# Side-chain changes in a minibinder against a Limosilactobacillus acetyltransferase

The target was a GNAT family N-acetyltransferase from Limosilactobacillus. The site consisted of an exposed beta strand and a neighbouring helix bearing asparagines and glutamates, with nearby loops and helices forming the rim.

Target sequence: MKSTDINRVMDIWLTTNLEAHPFINPNYWYQNSSNVQNAIQQADVYCSVSANEYIQGFIGLQDNYIAGLFIAKEYQSQHLGTNLLNVAKEEHQQLVLDVYLENQRAIKFYQQNGFQITKHNSLEAEMTWLK

Starting binder, 87 residues: MKTLYELARERASEEAREYRRSGATVIRKLNAGDYLVVYVVYREEVEEDGETYAVATIFVLIFRLNERGEYELISEYRDERRRRLPR

Backbone model:
């Protein structure tokens, strides 16, 4: 993965998580950035690209686990998340993820894409898709 | 002059030209070593028997970097996924 790709992916990761999780102290994301960067370099990562190969968003997979799906704000509402998810579905018979219960926008998004809540606690839900 | 993005999108458009479609998303796999793995995803909505379906057509193009530094297409395939939309 090129350094310019890493920098862009990490920027998308940080900005989208800060926006989606106002209920979490921002320092959590800042303190985890280096660990996430290392994990992304080892993961199966698929990115949506513009005509000039500029990364607009990405999905990171650890086997069949969706570690994250992130779309830069300026490219949201263009079905990019659905299309990245369709690529993940092409590669797997089952997909699993965890999402904060307070992130209702994400829960609705995954439900609209065929995921179901399979268990939860007071903070998070596990969601699963089966081919 | 054409990027691999443009080539992949054109190749997939030739294969999908029989269906109505609303745009395409080009998706590239990172961390693929000497491989370039490209997905082209078209979406459309189709009306059948009073129901609306979201139809995704996915083209997968796999290139490998050869010893001359050129990408060679080594595999391609197509898949389709349908989902009924509530009305």
């Amino acid at each position: 993965m090129k350094s310019t790709d890493i920098n862009r992916v990490m920027d998308i990761w940080l900005t989208t998580n800060l926006e989606a999780h106002p209920f979490i102290n921002p320092n959590y994301w800042y303190q985890n950035s280096s660990n996430v960067q290392n994990a992304i370099q080892q993961a199966d990562v698929y990115c949506s690209v513009s005509a000039n190969e500029y990364i607009q968003g990405f999905i990171g997979l650890q086997d069949n686990y969706i570690a994250g799906l992130f779309i830069a704000k300026e490219y949201q509402s263009q079905h990019l998340g659905t299309n990245l998810l369709n690529v993940a579905k092409e590669e797997h018979q089952q997909l699993v993820l965890d999402v904060y219960l307070e992130n209702q926008r994400a829960i609705k998004f995954y439900q609209q894409n065929g995921f179901q809540i399979t268990k939860h606690n007071s903070l998070e839900a596990e969601m699963t898709w089966l081919k | 002059m054409k990027t691999l993005y443009e080539l992949a999108r054109e190749r997939a458009s030739e294969e999908a030209r029989e269906y109505r479609r609303s745009g395409a998303t080009v998706i590239r796999k990172l961390n693929a070593g000497d491989y370039l793995v490209v997905y082209v995803v078209y979406r459309e909505e189709v009306e059948e028997d009073g129901e609306t379906y979201a139809v995704a057509t996915i083209f997968v193009l796999i290139f490998r970097l050869n010893e001359r530094g050129e990408y060679e297409l080594i595999s391609e395939y197509r898949d389709e996924r349908r989902r009924r939309l509530p009305r």

All structures and all shifts in binding described here came from computation, not measurement.

In the starting design, the binder's first strand and the following loop paired with the target's strand: binder Val26, Arg28 and Leu30 made backbone hydrogen bonds to target Val49, Cys47 and Val45, respectively. The rest of the binder's sheet faced the target helix carrying Asn83, Asn86, Glu90 and Glu91. Each mutant was made from, and compared with, the current lead, meaning the best binder up to that point.

## Mutant 1

After Leu4Tyr + Leu30Ser + Arg43Lys + Asp79Tyr, the binder was predicted to hold the target about as tightly as the starting design, which remained the lead. Ser30 kept the backbone bond to target Val45 but gave up leucine's packing against target Met1 and Cys47. Meanwhile, Tyr79 removed a negative charge beside target Glu90, and Tyr4 rested against target Glu53. Gains and losses may have cancelled.

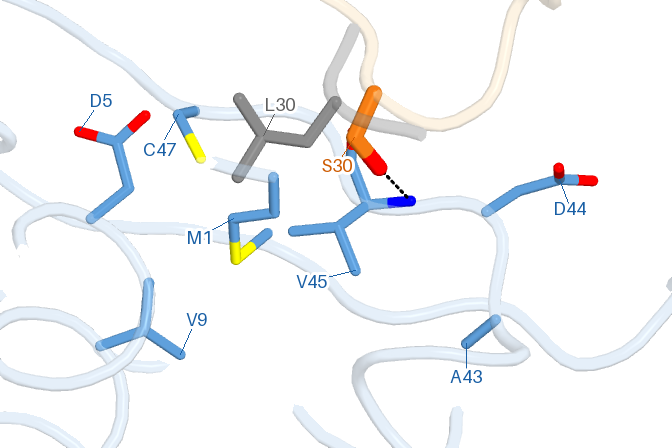
Leu30Ser near target Met1, Val45 and Cys47, with the old side chain gray, the new one orange and target residues blue. Only one of the repeated predictions is pictured each time, with dashes for its possible hydrogen bonds; the description keeps to bonds found in a majority of the models.

## Mutant 2

The Arg43Glu mutant outperformed the current lead in predicted binding. On the binder's second strand, arginine had lain against target His79 and Asn83, whereas glutamate hydrogen-bonded to target Asn86. A carboxylate is a good acceptor for an asparagine amide, which may explain the gain, although binder Arg83 also picked up a hydrogen bond to target Asn113. This mutant became the lead.

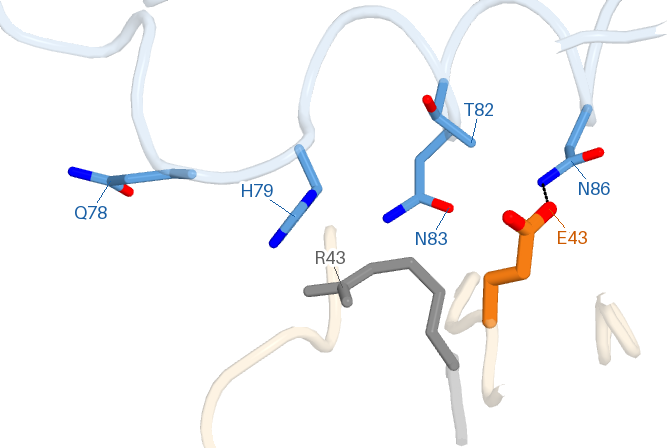
Arg43Glu with target His79, Asn83 and Asn86.

## Mutant 3

Versus the current lead, Leu4Ala was predicted to bind equally well, and it was not adopted. Leucine, in the binder's first helix, had touched target Glu53 and made a backbone hydrogen bond to it. Alanine had no lasting contact, but binder Tyr5 now met that glutamate, perhaps compensating.

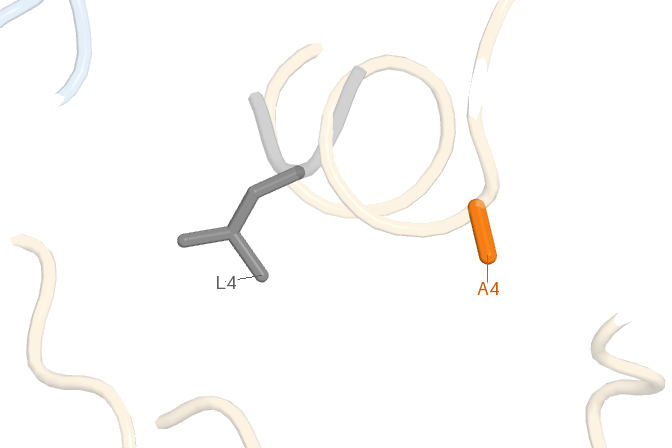
Leu4Ala, with the old binder laid onto the new pose and no target residue near enough to draw.

## Mutant 4

According to the structural model, Tyr77Arg left binding essentially unaffected. Tyrosine on the binder's fourth strand had only grazed target Glu90 and Glu91, while arginine formed salt bridges with both. Exposed ion pairs often do little more than repay the cost of shedding water, which may have applied here. The lead kept Tyr77.

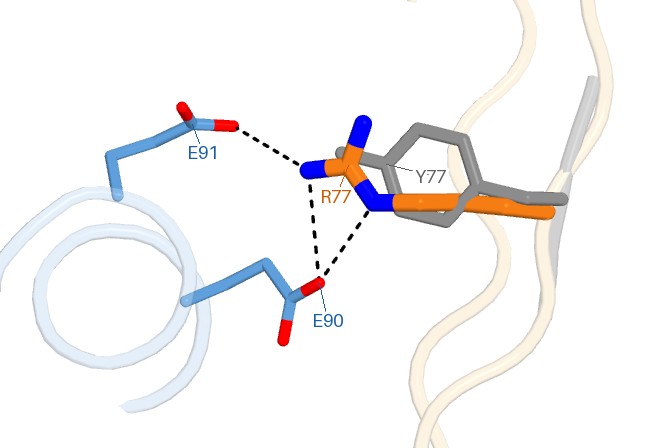
Tyr77Arg with target Glu90 and Glu91.

## Mutant 5

With Arg81Leu, predicted binding held steady. Arginine had bonded to the backbone of target Asn86 and paired with target Glu90, but also sat near the positive target Lys131. Leucine simply packed against target Asn86 and Lys89. Losing attraction and repulsion together seemed an even trade, and the lead was unchanged.

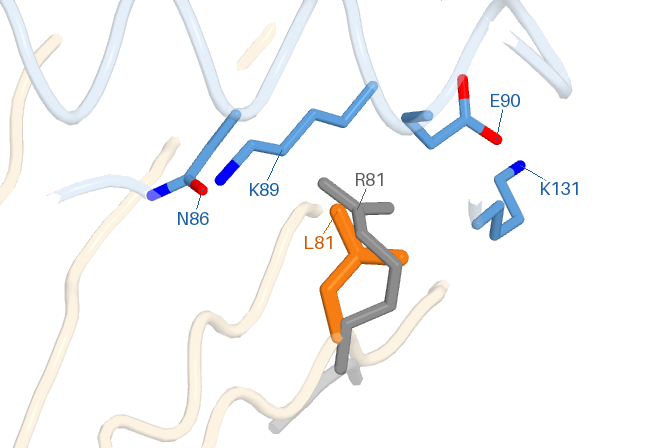
Arg81Leu with target Asn86, Lys89, Glu90 and Lys131.

## Mutant 6

Arg28Glu + Leu30Phe + Val41Ile + Arg81Phe compromised predicted affinity and was set aside. Glu28 kept its backbone pairing but lost arginine's salt bridge to target Asp5, and binder Glu43 lost its bond to target Asn86. Phe30 reached further, to target Asp5 and Ile55. The extra packing apparently could not offset the polar losses, though no single change could be blamed.

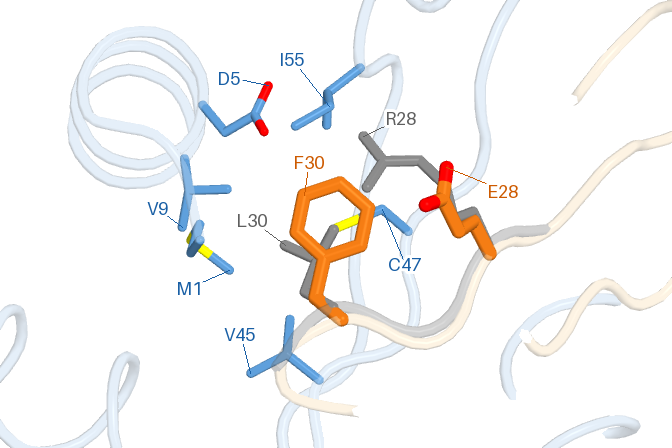
Leu30Phe and Arg28Glu with target Met1, Asp5, Cys47 and Ile55.

## Mutant 7

After Val26Leu + Asn31Asp + Val41Met + Arg83Tyr, the binder was expected to hold on far more loosely than the current lead. It could not be placed reliably, so only the old contacts offered clues. Asn31 had hydrogen-bonded to the target backbone at Ile40, Gln41 and Ala43. Aspartate's side chain cannot donate such bonds, making it one plausible culprit.

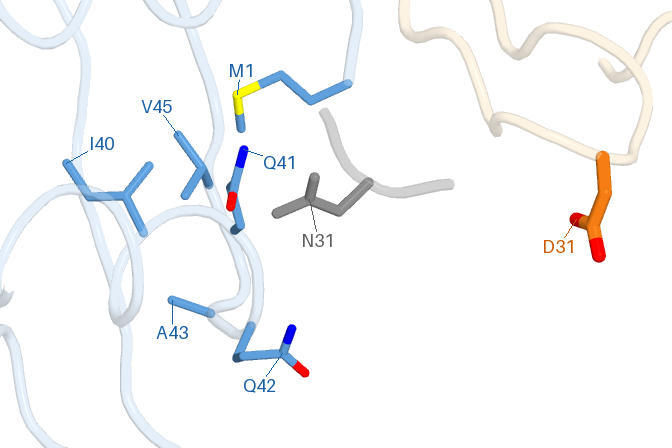
Asn31Asp laid onto the earlier pose, near target Ile40, Gln41 and Ala43.

## Mutant 8

The Tyr39Phe mutant underperformed the current lead by a wide margin in modelled binding. Tyrosine on the binder's second strand had nestled against target Tyr46, Val87 and Glu91, hydrogen-bonding to the last. Phenylalanine lost all of this and merely brushed target Gln78 and Asn83. Since only a hydroxyl was removed, its bond probably helped to position the sheet on the helix.

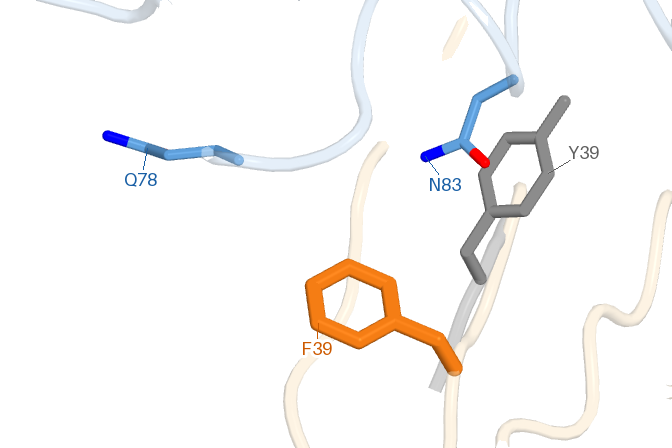
Tyr39Phe near target Gln78 and Asn83, with the old binder laid onto the new pose.

## Mutant 9

Compared with the current lead, Asp79Asn bound about equally well in the prediction. On the binder's fourth strand, it replaced a like-charge approach to target Glu90 with a hydrogen bond. That is attractive chemistry, but the original repulsion may have cost little. The lead kept Asp79.

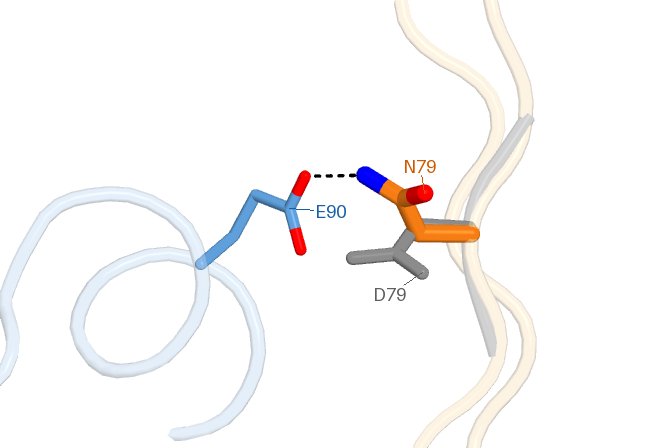
Asp79Asn beside target Glu90.

## Mutant 10

In the model, Lys29Leu sharply decreased binding, leaving no trustworthy placement. Lysine on the binder's first strand had lain along target Tyr46, and in the starting design it had also paired with target Asp44. A branched, neutral leucine may suit that aromatic and acidic patch poorly, though the contacts alone did not explain so large a loss.

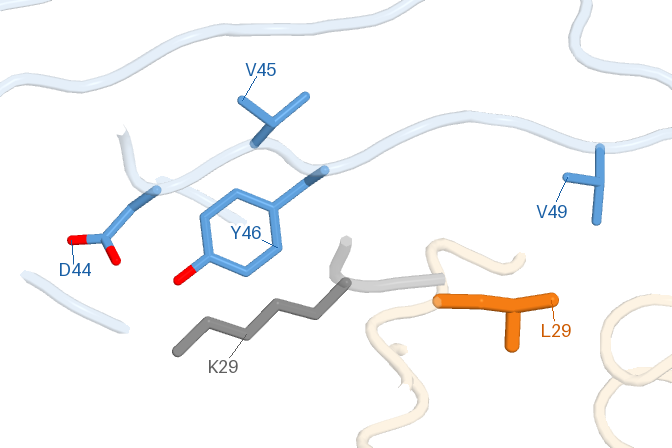
Lys29Leu laid onto the earlier pose, near target Asp44 and Tyr46.

## Mutant 11

For Leu4Val, computed binding held, and the lead stayed as it was. Valine lost leucine's contacts with target Glu53, as alanine had, suggesting that this side chain contributed little.

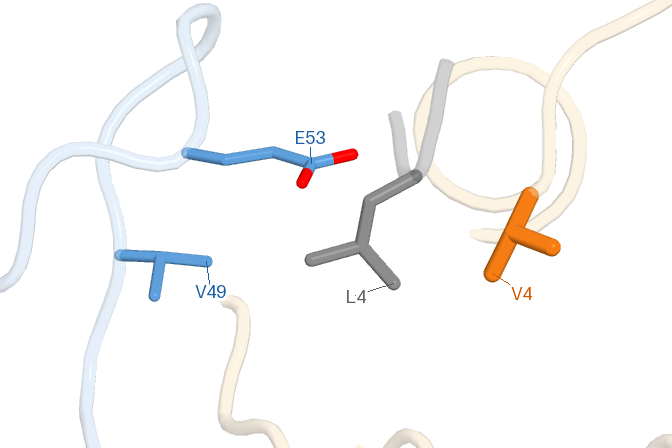
Leu4Val with target Val49 and Glu53.

## Mutant 12

The Tyr5Val change spared predicted affinity but was not carried forward. Tyrosine had covered target Ser50 and Ala51, while valine touched target Glu53 instead. The contact between the binder's first helix and this target loop appeared forgiving.

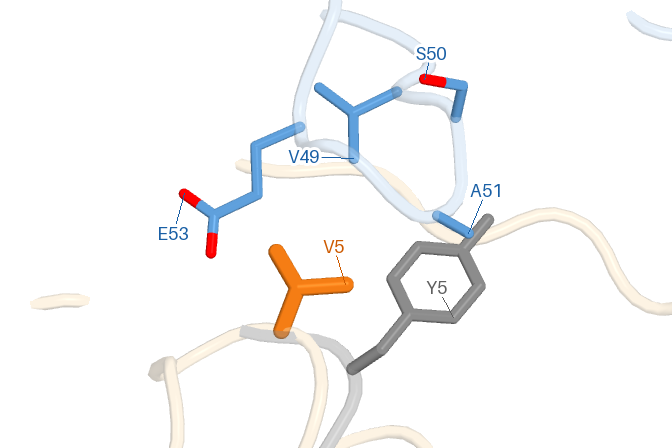
Tyr5Val with target Ser50, Ala51 and Glu53.

## Mutant 13

After Leu30Val, the modelled grip on the target was about as tight as that of the current lead, which stayed in place. Valine no longer reached target Cys47, but retained packing with target Met1 and Val45 and the backbone bond to the latter. Backbone pairing probably mattered more here than side-chain size.

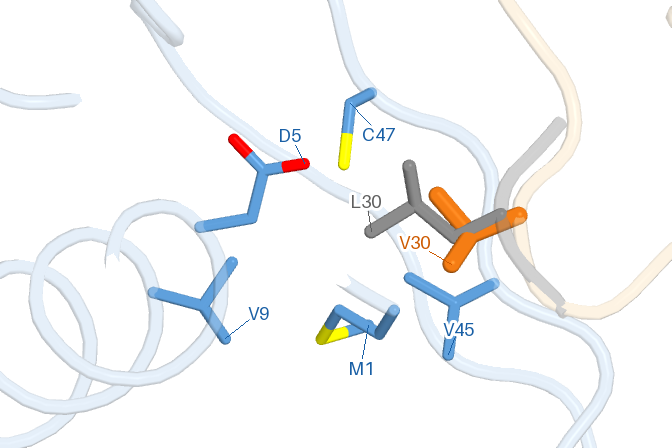
Leu30Val with target Met1, Val45 and Cys47.

## Mutant 14

The Val26Glu + Glu43Leu + Ala56Ser + Arg81Val mutant fell far short of the current lead in predicted binding, and no dependable complex emerged. Glu26 put a charge where valine had packed against target Val49, and Leu43 could not reproduce glutamate's bond to target Asn86. Either might have hurt, but the changes were not separated.

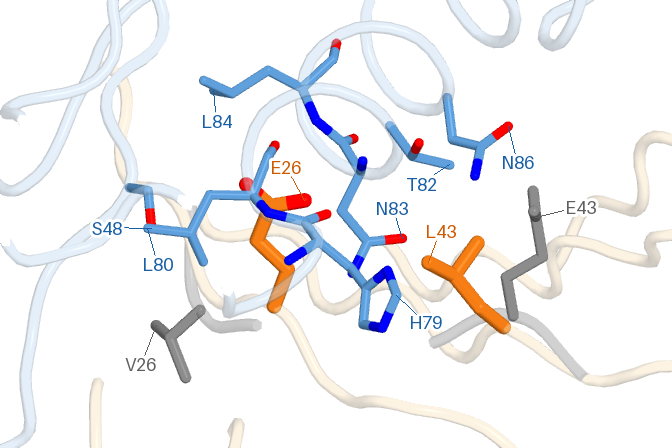
Val26Glu and Glu43Leu laid onto the earlier pose, near target Ser48, Asn83 and Asn86.

## Mutant 15

Versus the current lead, Leu4Ala + Ser22Lys + Tyr77Arg + Arg81Leu was predicted to bind better, and all four changes were carried forward. Arg77 bridged target Glu90 and Glu91, which tyrosine had hardly reached. Leu81 packed against target Asn86 and Lys89 and removed the positive charge near target Lys131. Ala4 kept the backbone bond to target Glu53, while Lys22, like the serine before it, made no lasting contact.

Leu4Ala, Tyr77Arg and Arg81Leu had each been neutral alone, and Ser22Lys was never isolated. One possible reading is that Arg77 took over the pairing with target Glu90, letting position 81 turn hydrophobic without leaving that charge unpartnered.

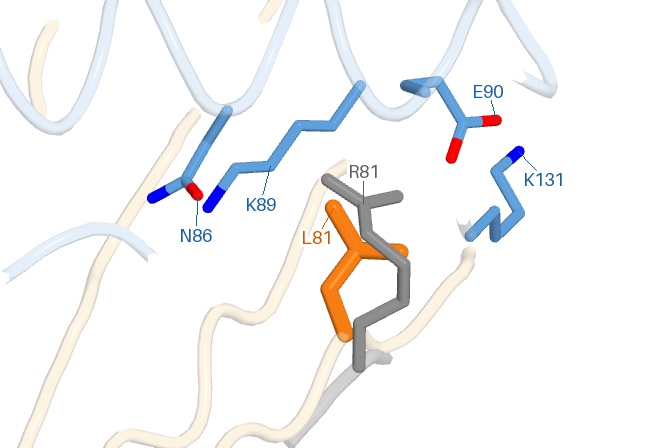
Arg81Leu among target Asn86, Lys89, Glu90 and Lys131.

## Mutant 16

According to the model, Ile27Val + Leu30Tyr + Asn31Thr + Leu81Arg greatly decreased binding relative to the new lead. The binder shifted, and none of these positions kept a stable contact. Ile27 had spanned the target's strand and helix, from Tyr46 to Leu84 and Val87, while Asn31 had held the target backbone. Disturbing both may have undone the register.

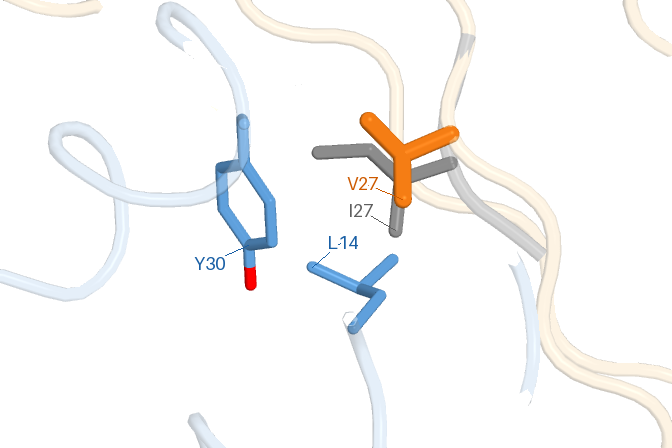
Ile27Val near target Leu14 and Tyr30, with the old binder laid onto the new pose.

## Mutant 17

With Arg28Asp + Lys29Gln + Ala56Gly + Arg83His, predicted binding worsened severely, and the binder's position became uncertain. In the current lead, Arg28 formed salt bridges with target Asp5 and Glu53, Lys29 paired with target Asp44, and Arg83 bonded to target Gln112 and Asn113. Stripping positive charge from a strand facing acidic residues was a likely contributor.

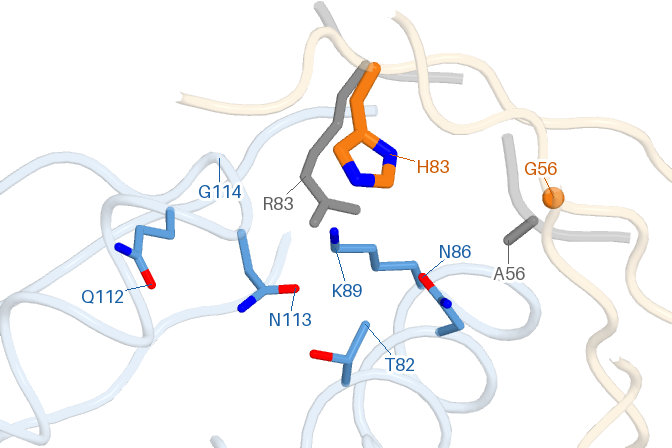
Arg83His and Ala56Gly laid onto the earlier pose, near target Asn86, Gln112 and Asn113.

## Mutant 18

Arg28Gln + Lys29Glu + Glu43Lys + Arg83Glu badly compromised computed affinity, again without a credible bound arrangement. The same three basic residues were lost, along with the glutamate that bonded to target Asn86. In the old pose, Glu29 would have faced target Asp44, so repulsion may have added to the damage.

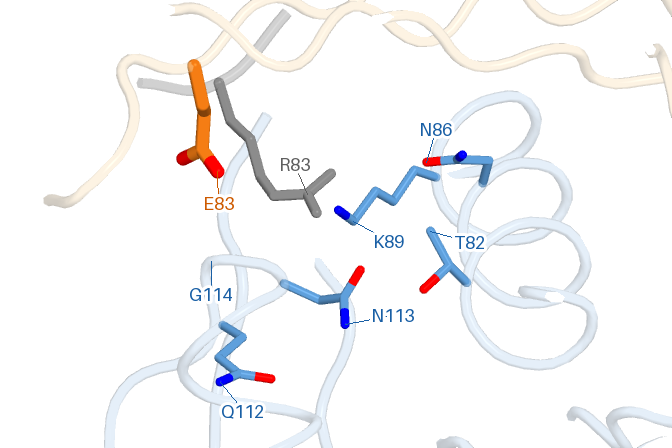
Arg83Glu laid onto the earlier pose, near target Lys89, Gln112 and Asn113.

## Mutant 19

After Ile27Tyr + Tyr39Arg + Val60His + Asp79Arg, the binder was predicted to hold the target far more loosely than the current lead. Tyr27 lost isoleucine's contacts with target Tyr46 and Val87. Arg39 gained salt bridges to target Glu90 and Glu91 but also left target Tyr46. Hydrogen bonds to target Asn83 and Asn86 disappeared elsewhere, suggesting that added charge pairs could not replace a close fit.

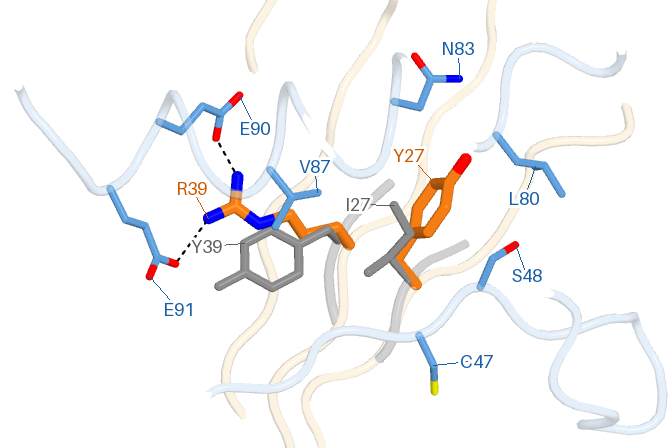
Ile27Tyr and Tyr39Arg with target Cys47, Val87, Glu90 and Glu91.

## What the predictions favored

The best design was mutant 15, carrying Leu4Ala + Ser22Lys + Arg43Glu + Tyr77Arg + Arg81Leu. Its predicted binding was far better than that of the starting design, and its interface was modelled with confidence.

Final sequence: MKTAYELARERASEEAREYRRKGATVIRKLNAGDYLVVYVVYEEEVEEDGETYAVATIFVLIFRLNERGEYELISERRDELRRRLPR

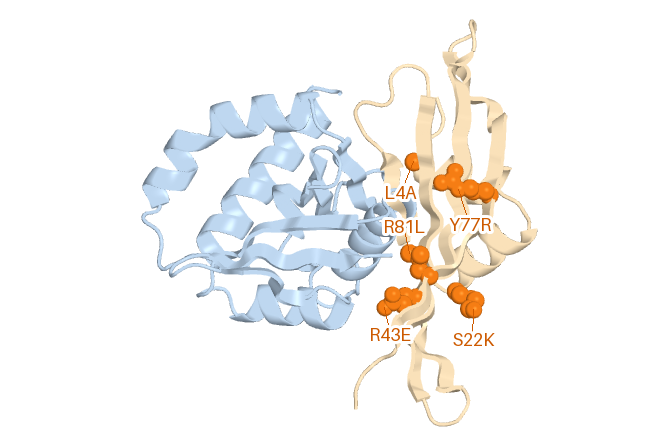
The final complex, with the target pale blue, the binder pale orange and side chains differing from the start as orange spheres.

The predictions favored a binder that extended the target's sheet through positions 26, 28 and 30, with Ile27 fitted between the target's strand and helix. Single changes made the clearest case for binder Tyr39 with its hydroxyl, Lys29 beside target Tyr46 and Asp44, and Glu43 facing target Asn86. Support for a small hydrophobe at binder position 26, isoleucine at 27, asparagine at 31 and arginines at 28 and 83 came only from contacts and combined changes. Likewise, binder Arg77 and Leu81 were favored only as part of a set, while positions 4, 5, 30 and 79 tolerated some variety.

The predictions argued against removing the Tyr39 hydroxyl, stripping positive charge from the binder's pairing strand, or trading central packing for extra salt bridges.